# Antibody variants against the DinB protein of Bacteroidota

The target was the damage-inducible protein DinB from Bacteroidota, possibly just one domain of it. Its site spanned helices, adjoining loops and strands, mixing acidic side chains with hydrophobic ones.

Target sequence: MKPFFQDIFKYHHHFNQQLADLFIAEKKRISARTIPLFSHIVNAHQIWNSRILDLTPFGVHQIHTLDNCKEIDRTNLADTLHVLADFALDTPISYKNSKGDAFVNSVQEILFHVANHSTHHKGQLISDLRQQGIEPPVTDYIFYKR

Starting antibody Fv: VH: QVQLQESGPGLVKPSETLSLTCTVSGFSVSDAVLHWVRQAPGKGLEWLGVIRLYGQINYNTPFTSRLTISVDTSKNQFSLKLSSVTAADTAVYYCAREENRAFDHWGQGTLVTVSS VL: EIVLTQSPDFQSVTPKEKVTITCRASQSVVIALHWYQQKPDQSPKLLIKHASTLESGIPSRFSGSGSGTDFTLTINSLEAEDAATYYCQQNFDKIYTFGQGTKLEIK

The two are predicted to dock like this:
């Protein structure tokens, strides 16, 4: 199960880097919400890694430059690989949401949520690229594995 | 094999700085979450502070002005300095590793006595 | 700061009996509560993590339960070697705290 998660997060890292490069190249044509939405993808990943690793989280809506998003994405992968090395997947993680409400979820549930959340918002970024007339990358996981 | 070993002087004079080193083996200090915990003679355990990944540090509130935690990655060592010591700082000092959110490995502890 | 209060402070116990130690937190720690055993002149040893997960190599007579503010360590058939001081510890907050300890002695 851990090698499968390693592969999934390497897949997301690959396309995060590719999307960031595309957004940089097309900076004058991308939608106004592209940078906030891409920042949100990398923020959510960082926040969940930080809950597991007890690090300082970013703000959910914190805005980064595209170059900083690339660096955050690299750190996010490294941190997730560290989680996979040091934690059993069924380890319960106690955390608070932004309102101070307390919850418990397993490492496995958290990592799946991050991957699923990233896929959801990448779909929004791909749709925005098409609306601006920019050809998006083909991000289907199964094509990545071919 | 994971091991932690505290070292330092056993006797420190009042008002001076207590300085301890934890030498670790079986893992790198740069990949670990490392703590200092102390225990005064006949008393309970008292958490002092932690250094986390990327050098993120938290100190227990009473020690924020006197305590410094640091790492030396080239020596695979983790250190504590506690300034302006008094007799109340006499204790056994432990270094400990946090893994999976619990203290899974502890050093043997070293007694430090603060006395004139 | 989250204060952990253990009960009892001290208990004289008979081998083969069931022993229960409690830990009460001043505010909820959910399940971010861990139990340690410390024998005289030794370092603490992890017994239970996340309220109820037994650490590898710890005898099955030890168990933990609870969530929120009320937690219990149970020794289901006490052995002479279990004479020690037991500590609960929380790390739900950035400032870690220990309970004051519960000392068990054999009658």
């Amino acid at each position: 199960m851990k090698p499968f998660f390693q592969d999934i997060f390497k897949y997301h890292h690959h396309f995060n880097q590719q999307l960031a490069d595309l957004f940089i190249a097309e900076k004058k044509r991308i939608s106004a919400r592209t940078i906030p939405l891409f920042s949100h993808i990398v923020n959510a990943h960082q926040i969940w890694n930080s809950r597991i690793l007890d690090l300082t989280p970013f703000g959910v809506h914190q805005i980064h430059t595209l170059d900083n998003c690339k660096e955050i994405d690299r750190t996010n992968l490294a941190d997730t690989l560290h989680v996979l090395a040091d934690f059993a997947l069924d380890t319960p993680i106690s955390y608070k949401n932004s309102k101070g409400d307390a919850f418990v979820n397993s490492v496995q549930e958290i990592l799946f949520h991050v991957a699923n959340h990233s896929t959801h918002h990448k779909g929004q970024l791909i749709s925005d690229l098409r609306q601006q007339g920019i050809e998006p990358p083909v991000t289907d996981y199964i094509f990545y594995k071919r | 094999q994971v091991q932690l070993q505290e070292s330092g002087p056993g006797l420190v004079k009042p008002s001076e700085t207590l300085s301890l080193t934890c030498t670790v083996s079986g893992f790198s200090v740069s990949d670990a979450v490392l703590h200092w915990v102390r225990q005064a003679p006949g008393k309970g355990l008292e958490w002092l502070g932690v250094i986390r990944l990327y050098g993120q540090i938290n100190y227990n509130t009473p020690f924020t002005s006197r305590l410094t935690i640091s790492v030396d990655t080239s020596k695979n060592q983790f250190s504590l300095k506690l300034s302006s010591v008094t007799a109340a700082d006499t204790a056994v000092y432990y270094c400990a590793r946090e893994e999976n959110r619990a203290f899974d490995h502890w050093g043997q502890g070293t007694l430090v006595t603060v006395s004139s | 700061e989250i204060v952990l209060t253990q009960s009892p402070d001290f208990q004289s116990v008979t081998p083969k009996e069931k022993v229960t130690i409690t830990c009460r937190a001043s505010q909820s720690v959910v399940i971010a509560l861990h139990w340690y055993q410390q024998k005289p002149d030794q370092s603490p040893k992890l017994l239970i993590k996340h309220a109820s997960t037994l650490e590898s190599g710890i005898p099955s007579r030890f168990s933990g339960s609870g969530s929120g503010t009320d937690f219990t360590l149970t020794i289901n058939s006490l052995e002479a070697e279990d004479a020690a001081t037991y500590y609960c510890q929380q790390n739900f907050d950035k400032i870690y705290t220990f309970g004051q300890g519960t000392k068990l002695e054999i009658k």

Numbering is sequential along each chain and follows no antibody scheme. The heavy chain faced target Arg51 to Thr56 and Asp79 to Thr91, while the light chain lay mainly over the strands carrying target Pro92 to Lys96 and Ala102 to Val104. All structures were generated by a model and all binding effects predicted from them, so nothing here was measured. Each variant was made from, and compared with, the best design so far, called the template.

## Heavy CDR-H2 and the target's aspartates

Heavy Tyr54 to Met replaced a ring that rested on target Leu55 and Asp79 and formed a hydrogen bond to the aspartate. Computed binding went down sharply, and the starting design remained the template. The variant could not be placed reliably, so its contacts were unknown. Methionine is hydrophobic but has neither a flat ring nor a hydroxyl, and losing these probably mattered.

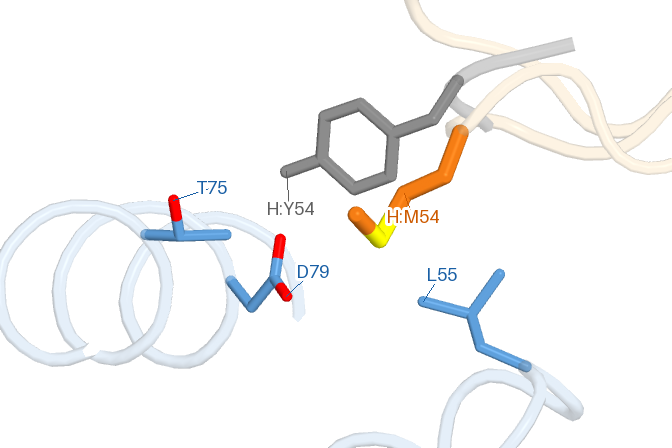
Heavy Tyr54 to Met, laid onto the template's pose near target Leu55, Thr75 and Asp79, with the old side chain gray, the new one orange and target residues blue. Dashes in these pictures mark polar contacts in a single prediction; some don't hold up in repeat predictions, and the text doesn't count them.

Heavy Arg52 lay against target Asp54 and formed a salt bridge with it. Changing heavy Arg52 to Tyr gave a far poorer predicted binder, which was set aside. No dependable model of the complex emerged. A neutral tyrosine cannot balance a carboxylate's charge, so the missing ion pair was the likeliest cause.

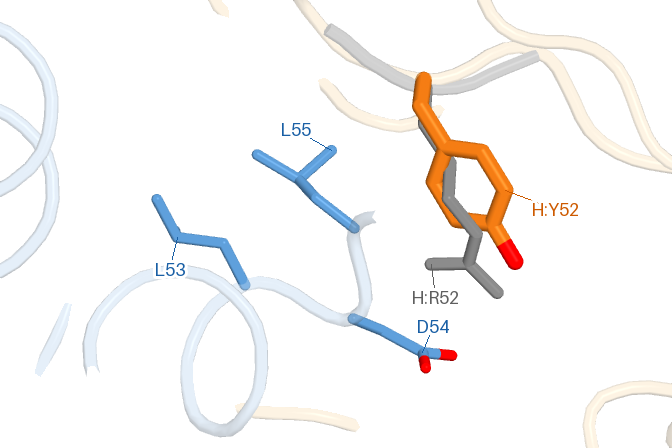
Heavy Arg52 to Tyr, overlaid on the template's pose beside target Leu53, Asp54 and Leu55.

The replacement of heavy Gln56 to Glu altered a residue that contacted target Leu55 and Thr56, with hydrogen bonds to both the backbone and side chain of the threonine. The predicted effect was strongly negative, and glutamine stayed. The variant's binding geometry was uncertain. Glutamate has almost the same shape, but it lacks the amide's hydrogen bond donor and would have brought negative charge near target Asp54. Either could have hurt.

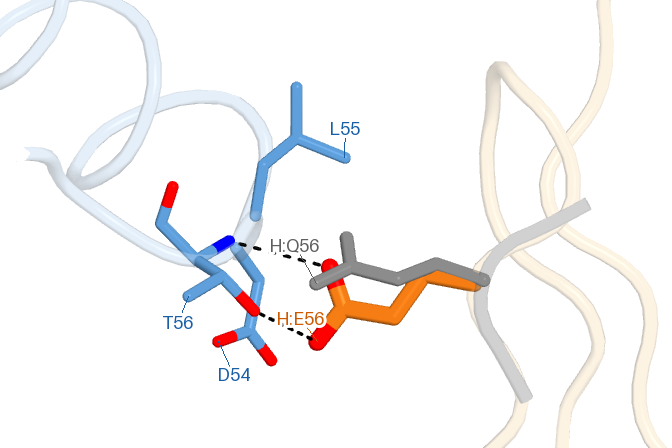
Heavy Gln56 to Glu, with target Asp54, Leu55 and Thr56.

## Around target His82 and the edges of the site

One variant combined heavy Asp31 to Gly with heavy Ile57 to Thr. The aspartate had only grazed target His82 and Asp86, and the isoleucine had no consistent contact. The modelled interaction got stronger, and both replacements entered the template.

The backbone of heavy Gly31 now formed a hydrogen bond to target His82. Elsewhere, heavy Leu53 gained packing against target Leu55, and heavy Asn100 bonded to the backbone of target Ala88. In exchange, heavy Gln56 lost its hydrogen bonds to target Thr56, and light His50 came away from target Thr91. Removing a carboxylate near target Asp86 may have let the loop settle closer, but neither replacement was tried alone, so the credit could not be divided.

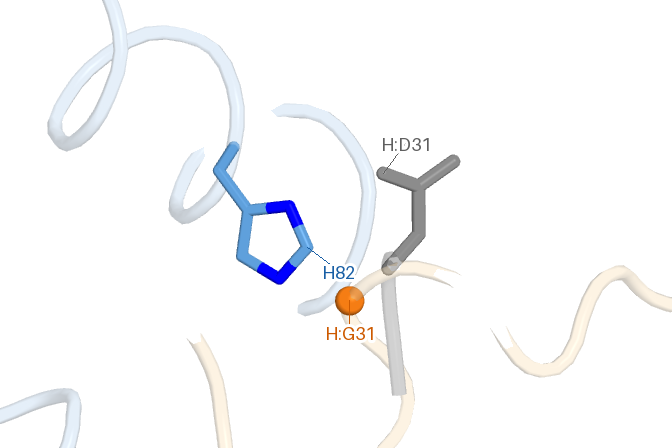
Heavy Asp31 to Gly, with target His82.

Heavy Phe103 to Leu changed a residue at the base of CDR-H3 that made no lasting contact with the target. Computed binding went up, and the leucine was carried forward. It did not engage the target either, so the contacts did not explain the gain. An indirect effect on how the loop was supported was possible.

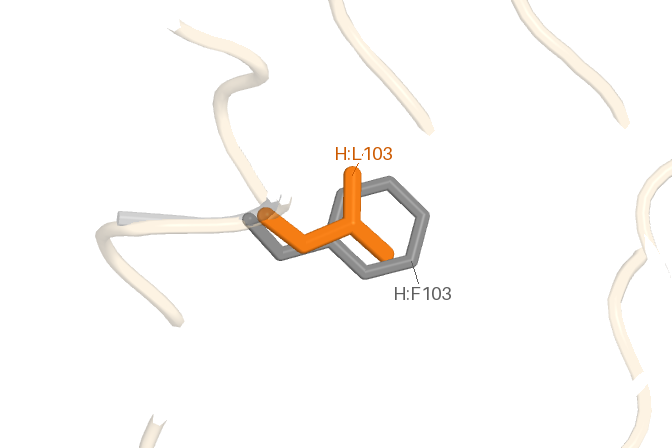
Heavy Phe103 to Leu, with no target residue near enough to draw.

Heavy Gly31 to Tyr was then paired with light Ala32 to Asn. In the template, the glycine's backbone bonded to target His82, and the alanine just brushed target Ser94. This pair was far inferior by the score and was dropped. The tyrosine packed against target His82 in place of the backbone bond, while the asparagine formed a hydrogen bond to target Ser94. A bulky ring may have prevented the close approach that glycine allowed, although the light chain replacement could also have been responsible.

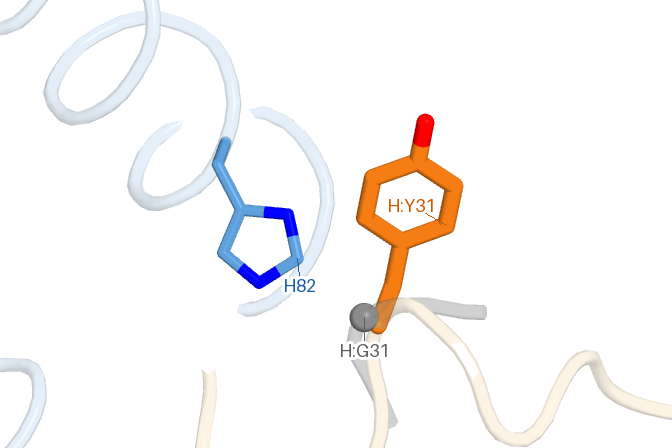
Heavy Gly31 to Tyr, beside target His82.

In CDR-L2, light His50 sat against target Pro92. With light His50 to Trp, the modelled interaction got much weaker, so histidine was retained. The model found no trustworthy placement for this variant. The larger indole may simply have had too little room against the target's strand.

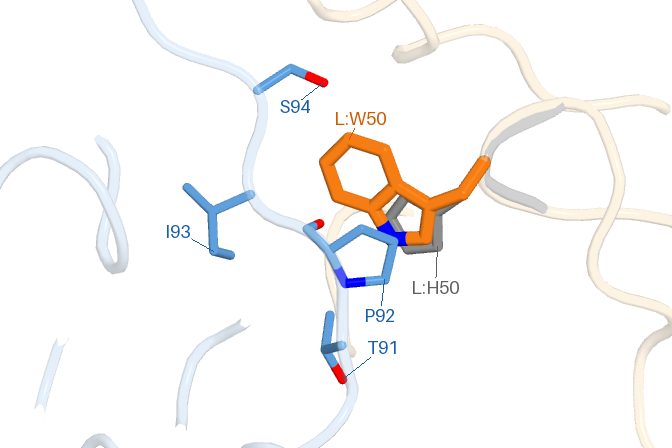
Light His50 to Trp, superimposed on the template's pose with target Thr91, Pro92, Ile93 and Ser94.

## Hydrophobic contacts at target Leu55 and Val104

Heavy Leu53 to Arg put a long, charged side chain where leucine had touched target Leu55 and His82. The result was a poorer predicted binder, and the template was unchanged. Arginine made a salt bridge to target Asp79 and both packed against and hydrogen bonded to target His82, but the contact with target Leu55 was gone. The new polar interactions apparently did not repay the lost hydrophobic packing and the cost of taking a charged group partly out of water.

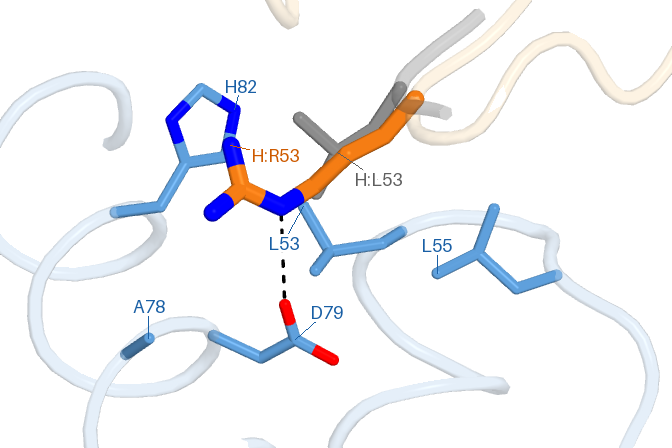
Heavy Leu53 to Arg, among target Leu53, Leu55, Ala78, Asp79 and His82.

Light Val30 to Leu came together with light Thr53 to Lys. The valine had rested on target Ala102 and Val104, whereas the threonine had no regular partner. Computed binding fell steeply, and neither was kept. Leucine preserved the valine's contacts and reached target Ser94, and lysine formed a salt bridge with target Asp90. Across the interface, however, heavy Arg101 lost its hydrogen bond to the backbone of target Arg51. The added contacts may have come at the price of shifting the Fv, though neither replacement could be blamed individually.

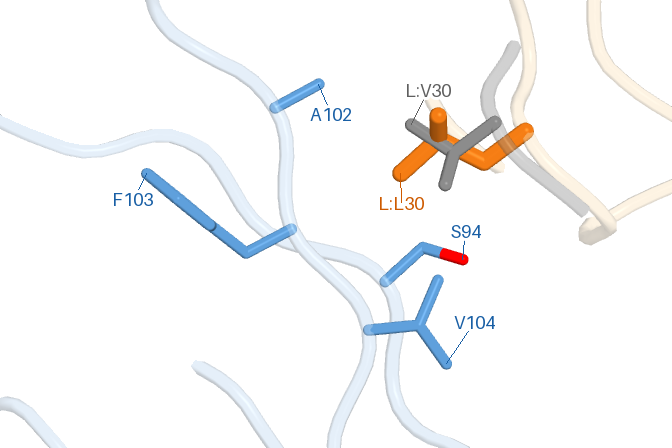
Light Val30 to Leu, with target Ser94, Ala102, Phe103 and Val104.

Heavy Leu53 to Gln offered a neutral amide in place of the leucine lying against target Leu55 and His82. The predicted effect was large and negative, and leucine again stayed. No reliable complex was obtained. Together with the arginine result, this suggested a preference for a nonpolar side chain here, with arginine perhaps recovering part of the loss through its salt bridge.

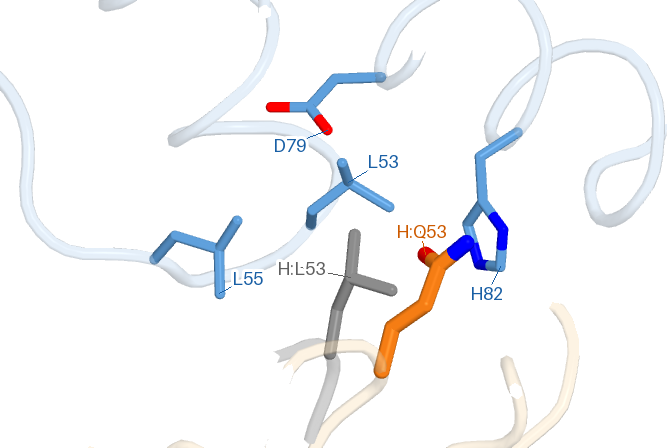
Heavy Leu53 to Gln, laid onto the template's pose near target Leu53, Leu55, Asp79 and His82.

## CDR-H3 and the light chain loops

Heavy Arg101 to Lys kept the charge while changing the shape. In this template, the arginine bonded to the backbone of target Arg51, paired with target Asp54 and leaned on target Phe87. Lysine was superior by the score and became part of the template.

It retained those interactions, added a hydrogen bond to the backbone of target Ile52, and packed against target Ile52 and Ile93. Heavy Gln56 also gained a bond to the backbone of target Asp54, although heavy Glu98 now sat close to that residue's like charge. The slimmer lysine probably fitted better among the hydrophobic side chains while presenting its amino group to the backbone carbonyls.

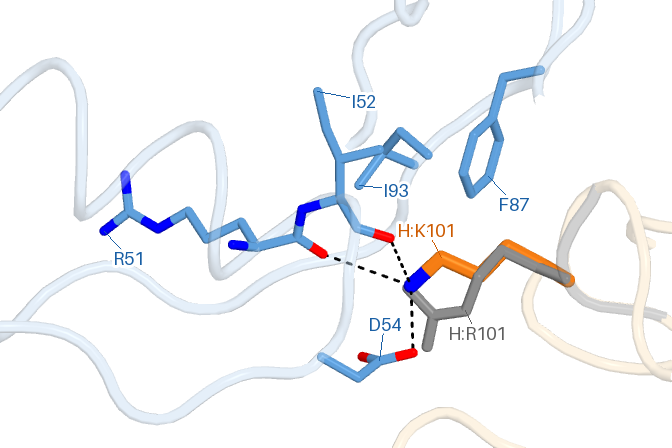
Heavy Arg101 to Lys, with target Arg51, Ile52, Asp54, Phe87 and Ile93.

In CDR-L1, light Val29 to Thr added a hydroxyl to a residue in only marginal contact with target Ser94. Computed binding was essentially unchanged, and valine remained. Threonine touched the serine just as lightly, consistent with a similarly shaped residue at a position contributing little directly.

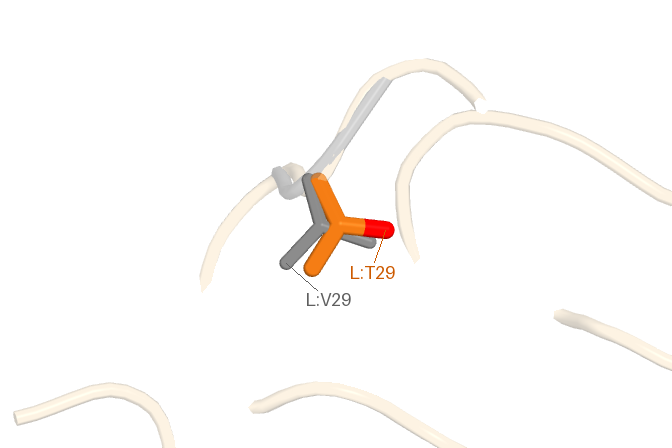
Light Val29 to Thr, with no target residue close enough to be shown.

Light Tyr96, in CDR-L3, only skimmed target Asp54. Changing light Tyr96 to Leu left the modelled interaction about as strong as before, and the template kept its tyrosine. Leucine had no persistent target contact, suggesting that the ring's glancing one had been worth little.

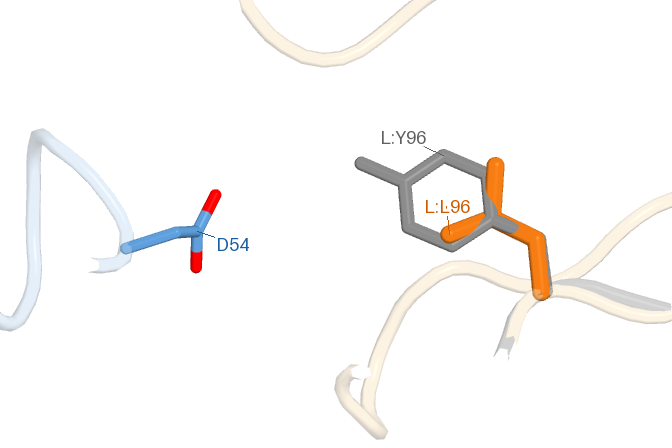
Light Tyr96 to Leu, near target Asp54.

## Across the target's helices and strands

Heavy Tyr54 to Asn put a short polar residue in place of the ring that covered target Leu55 and bonded to target Asp79. Computed binding went down, and the variant was not adopted. Asparagine scarcely reached target Leu55 and made no bond to the aspartate. Heavy Leu53 also lost its packing on target Leu55, while light Lys94 gained a hydrogen bond to the backbone of target Asp54. Since neither methionine nor asparagine could stand in, the position seemed to need tyrosine's combination of reach, packing surface and hydroxyl.

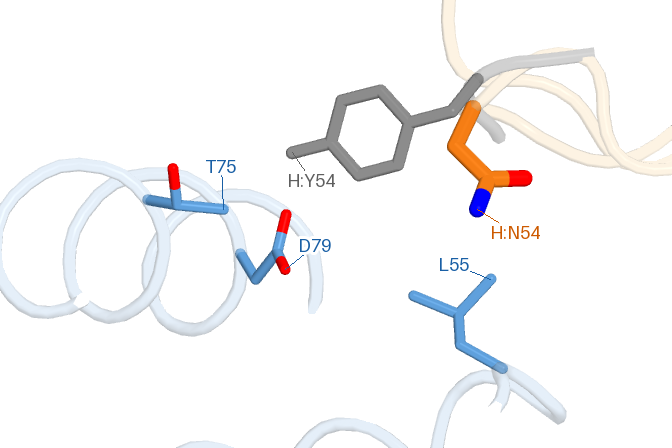
Heavy Tyr54 to Asn, with target Leu55, Thr75 and Asp79.

Heavy Lys101 to Ile placed a branched hydrophobic residue where lysine had packed against target Ile52, Phe87 and Ile93, bonded to the target backbone and paired with target Asp54. It produced a much poorer predicted binder, so lysine stayed. The variant's placement was too uncertain to read contacts from. Isoleucine lacks the length, charge and side chain donors shared by lysine and arginine, and hydrophobicity alone was presumably insufficient.

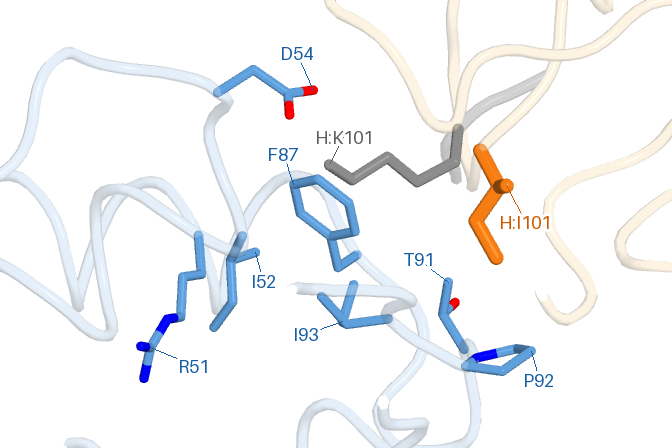
Heavy Lys101 to Ile, overlaid on the template's pose with target residues including Arg51, Ile52, Asp54, Phe87 and Ile93.

Light Val30 to Tyr enlarged the side chain lying on target Ala102 and Val104. The variant was inferior by the score and was left behind. Tyrosine held on to target Ala102 but lost target Val104, and light Phe92 traded its contact with target Tyr95 for one with target Ala102. A compact residue probably sat better on these strands, which would also fit the earlier paired variant containing leucine here.

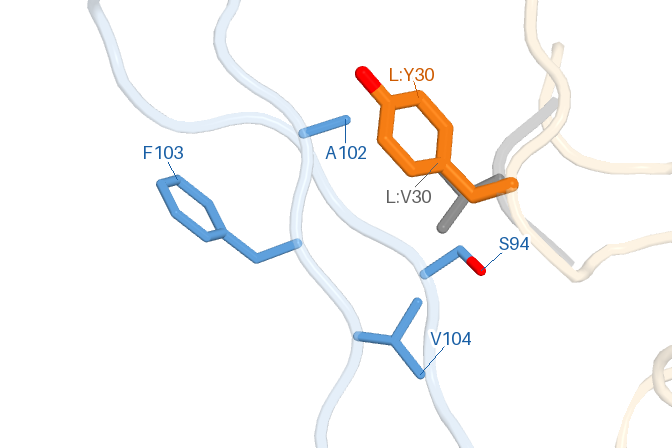
Light Val30 to Tyr, beside target Ser94, Ala102, Phe103 and Val104.

Heavy Asn100 formed hydrogen bonds to target Thr91 and the backbone of target Ala88. With heavy Asn100 to Asp, the modelled interaction got weaker, and asparagine was kept. Aspartate still bonded to target Thr91 and packed against it, but the backbone bond disappeared. That bond probably required the amide as a donor, and negative charge near target Asp86 may have added to the cost.

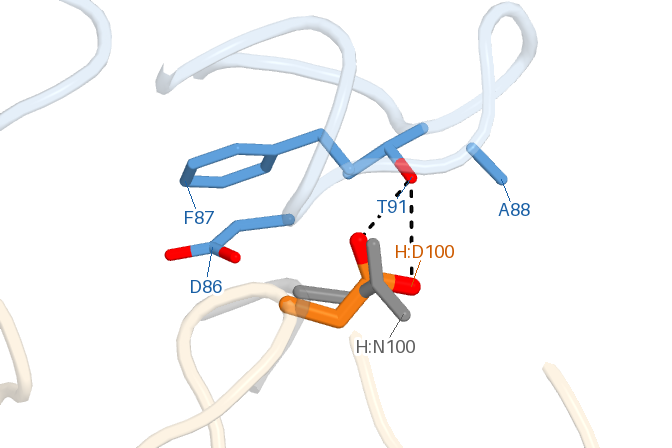
Heavy Asn100 to Asp, with target Asp86, Phe87, Ala88 and Thr91.

## The whole interface

The best design of the series carried heavy Asp31 to Gly, heavy Ile57 to Thr, heavy Phe103 to Leu and heavy Arg101 to Lys, with the light chain unchanged. It was a far better predicted binder than the start, and its interface was modelled with confidence.

Final Fv: VH: QVQLQESGPGLVKPSETLSLTCTVSGFSVSGAVLHWVRQAPGKGLEWLGVIRLYGQTNYNTPFTSRLTISVDTSKNQFSLKLSSVTAADTAVYYCAREENKALDHWGQGTLVTVSS VL: EIVLTQSPDFQSVTPKEKVTITCRASQSVVIALHWYQQKPDQSPKLLIKHASTLESGIPSRFSGSGSGTDFTLTINSLEAEDAATYYCQQNFDKIYTFGQGTKLEIK

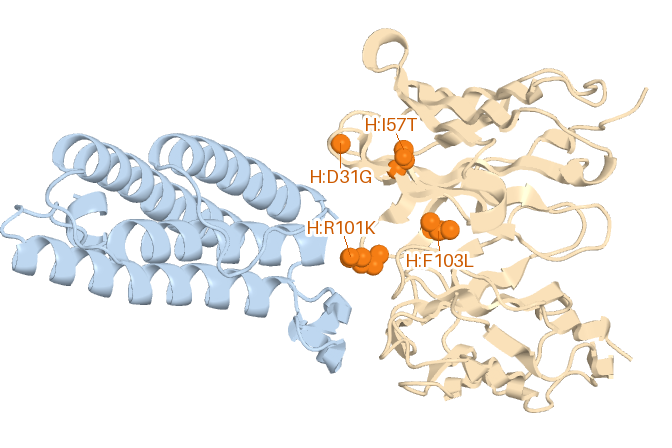
The whole final complex, with the target pale blue, the binder pale orange and side chains that differ from the start as orange spheres.

On the heavy chain, the predictions favored positive charge facing target Asp54, supplied by heavy Arg52 and Lys101, with the lysine also reaching backbone carbonyls and hydrophobic neighbors. They favored a nonpolar heavy Leu53 against target Leu55 and His82, and an aromatic hydrogen bond donor, heavy Tyr54, at target Asp79. Neutral amides suited heavy positions 56 and 100, where the target offered backbone groups. Glycine at heavy position 31 was favored only in company with heavy Thr57, and heavy Leu103 helped without a direct contact.

On the light chain, the preferred arrangement had compact Val30 and Ile31, together with His50 and Phe92, lying on the target's strands, although light Ile31 and Phe92 were never varied. The predictions argued against extra bulk at light positions 30 and 50, acids in place of the heavy chain's two amides, polar residues at heavy position 53, and loss of either positive charge at target Asp54. Added salt bridges and hydrogen bonds did not by themselves raise computed binding when existing packing or backbone bonds were lost.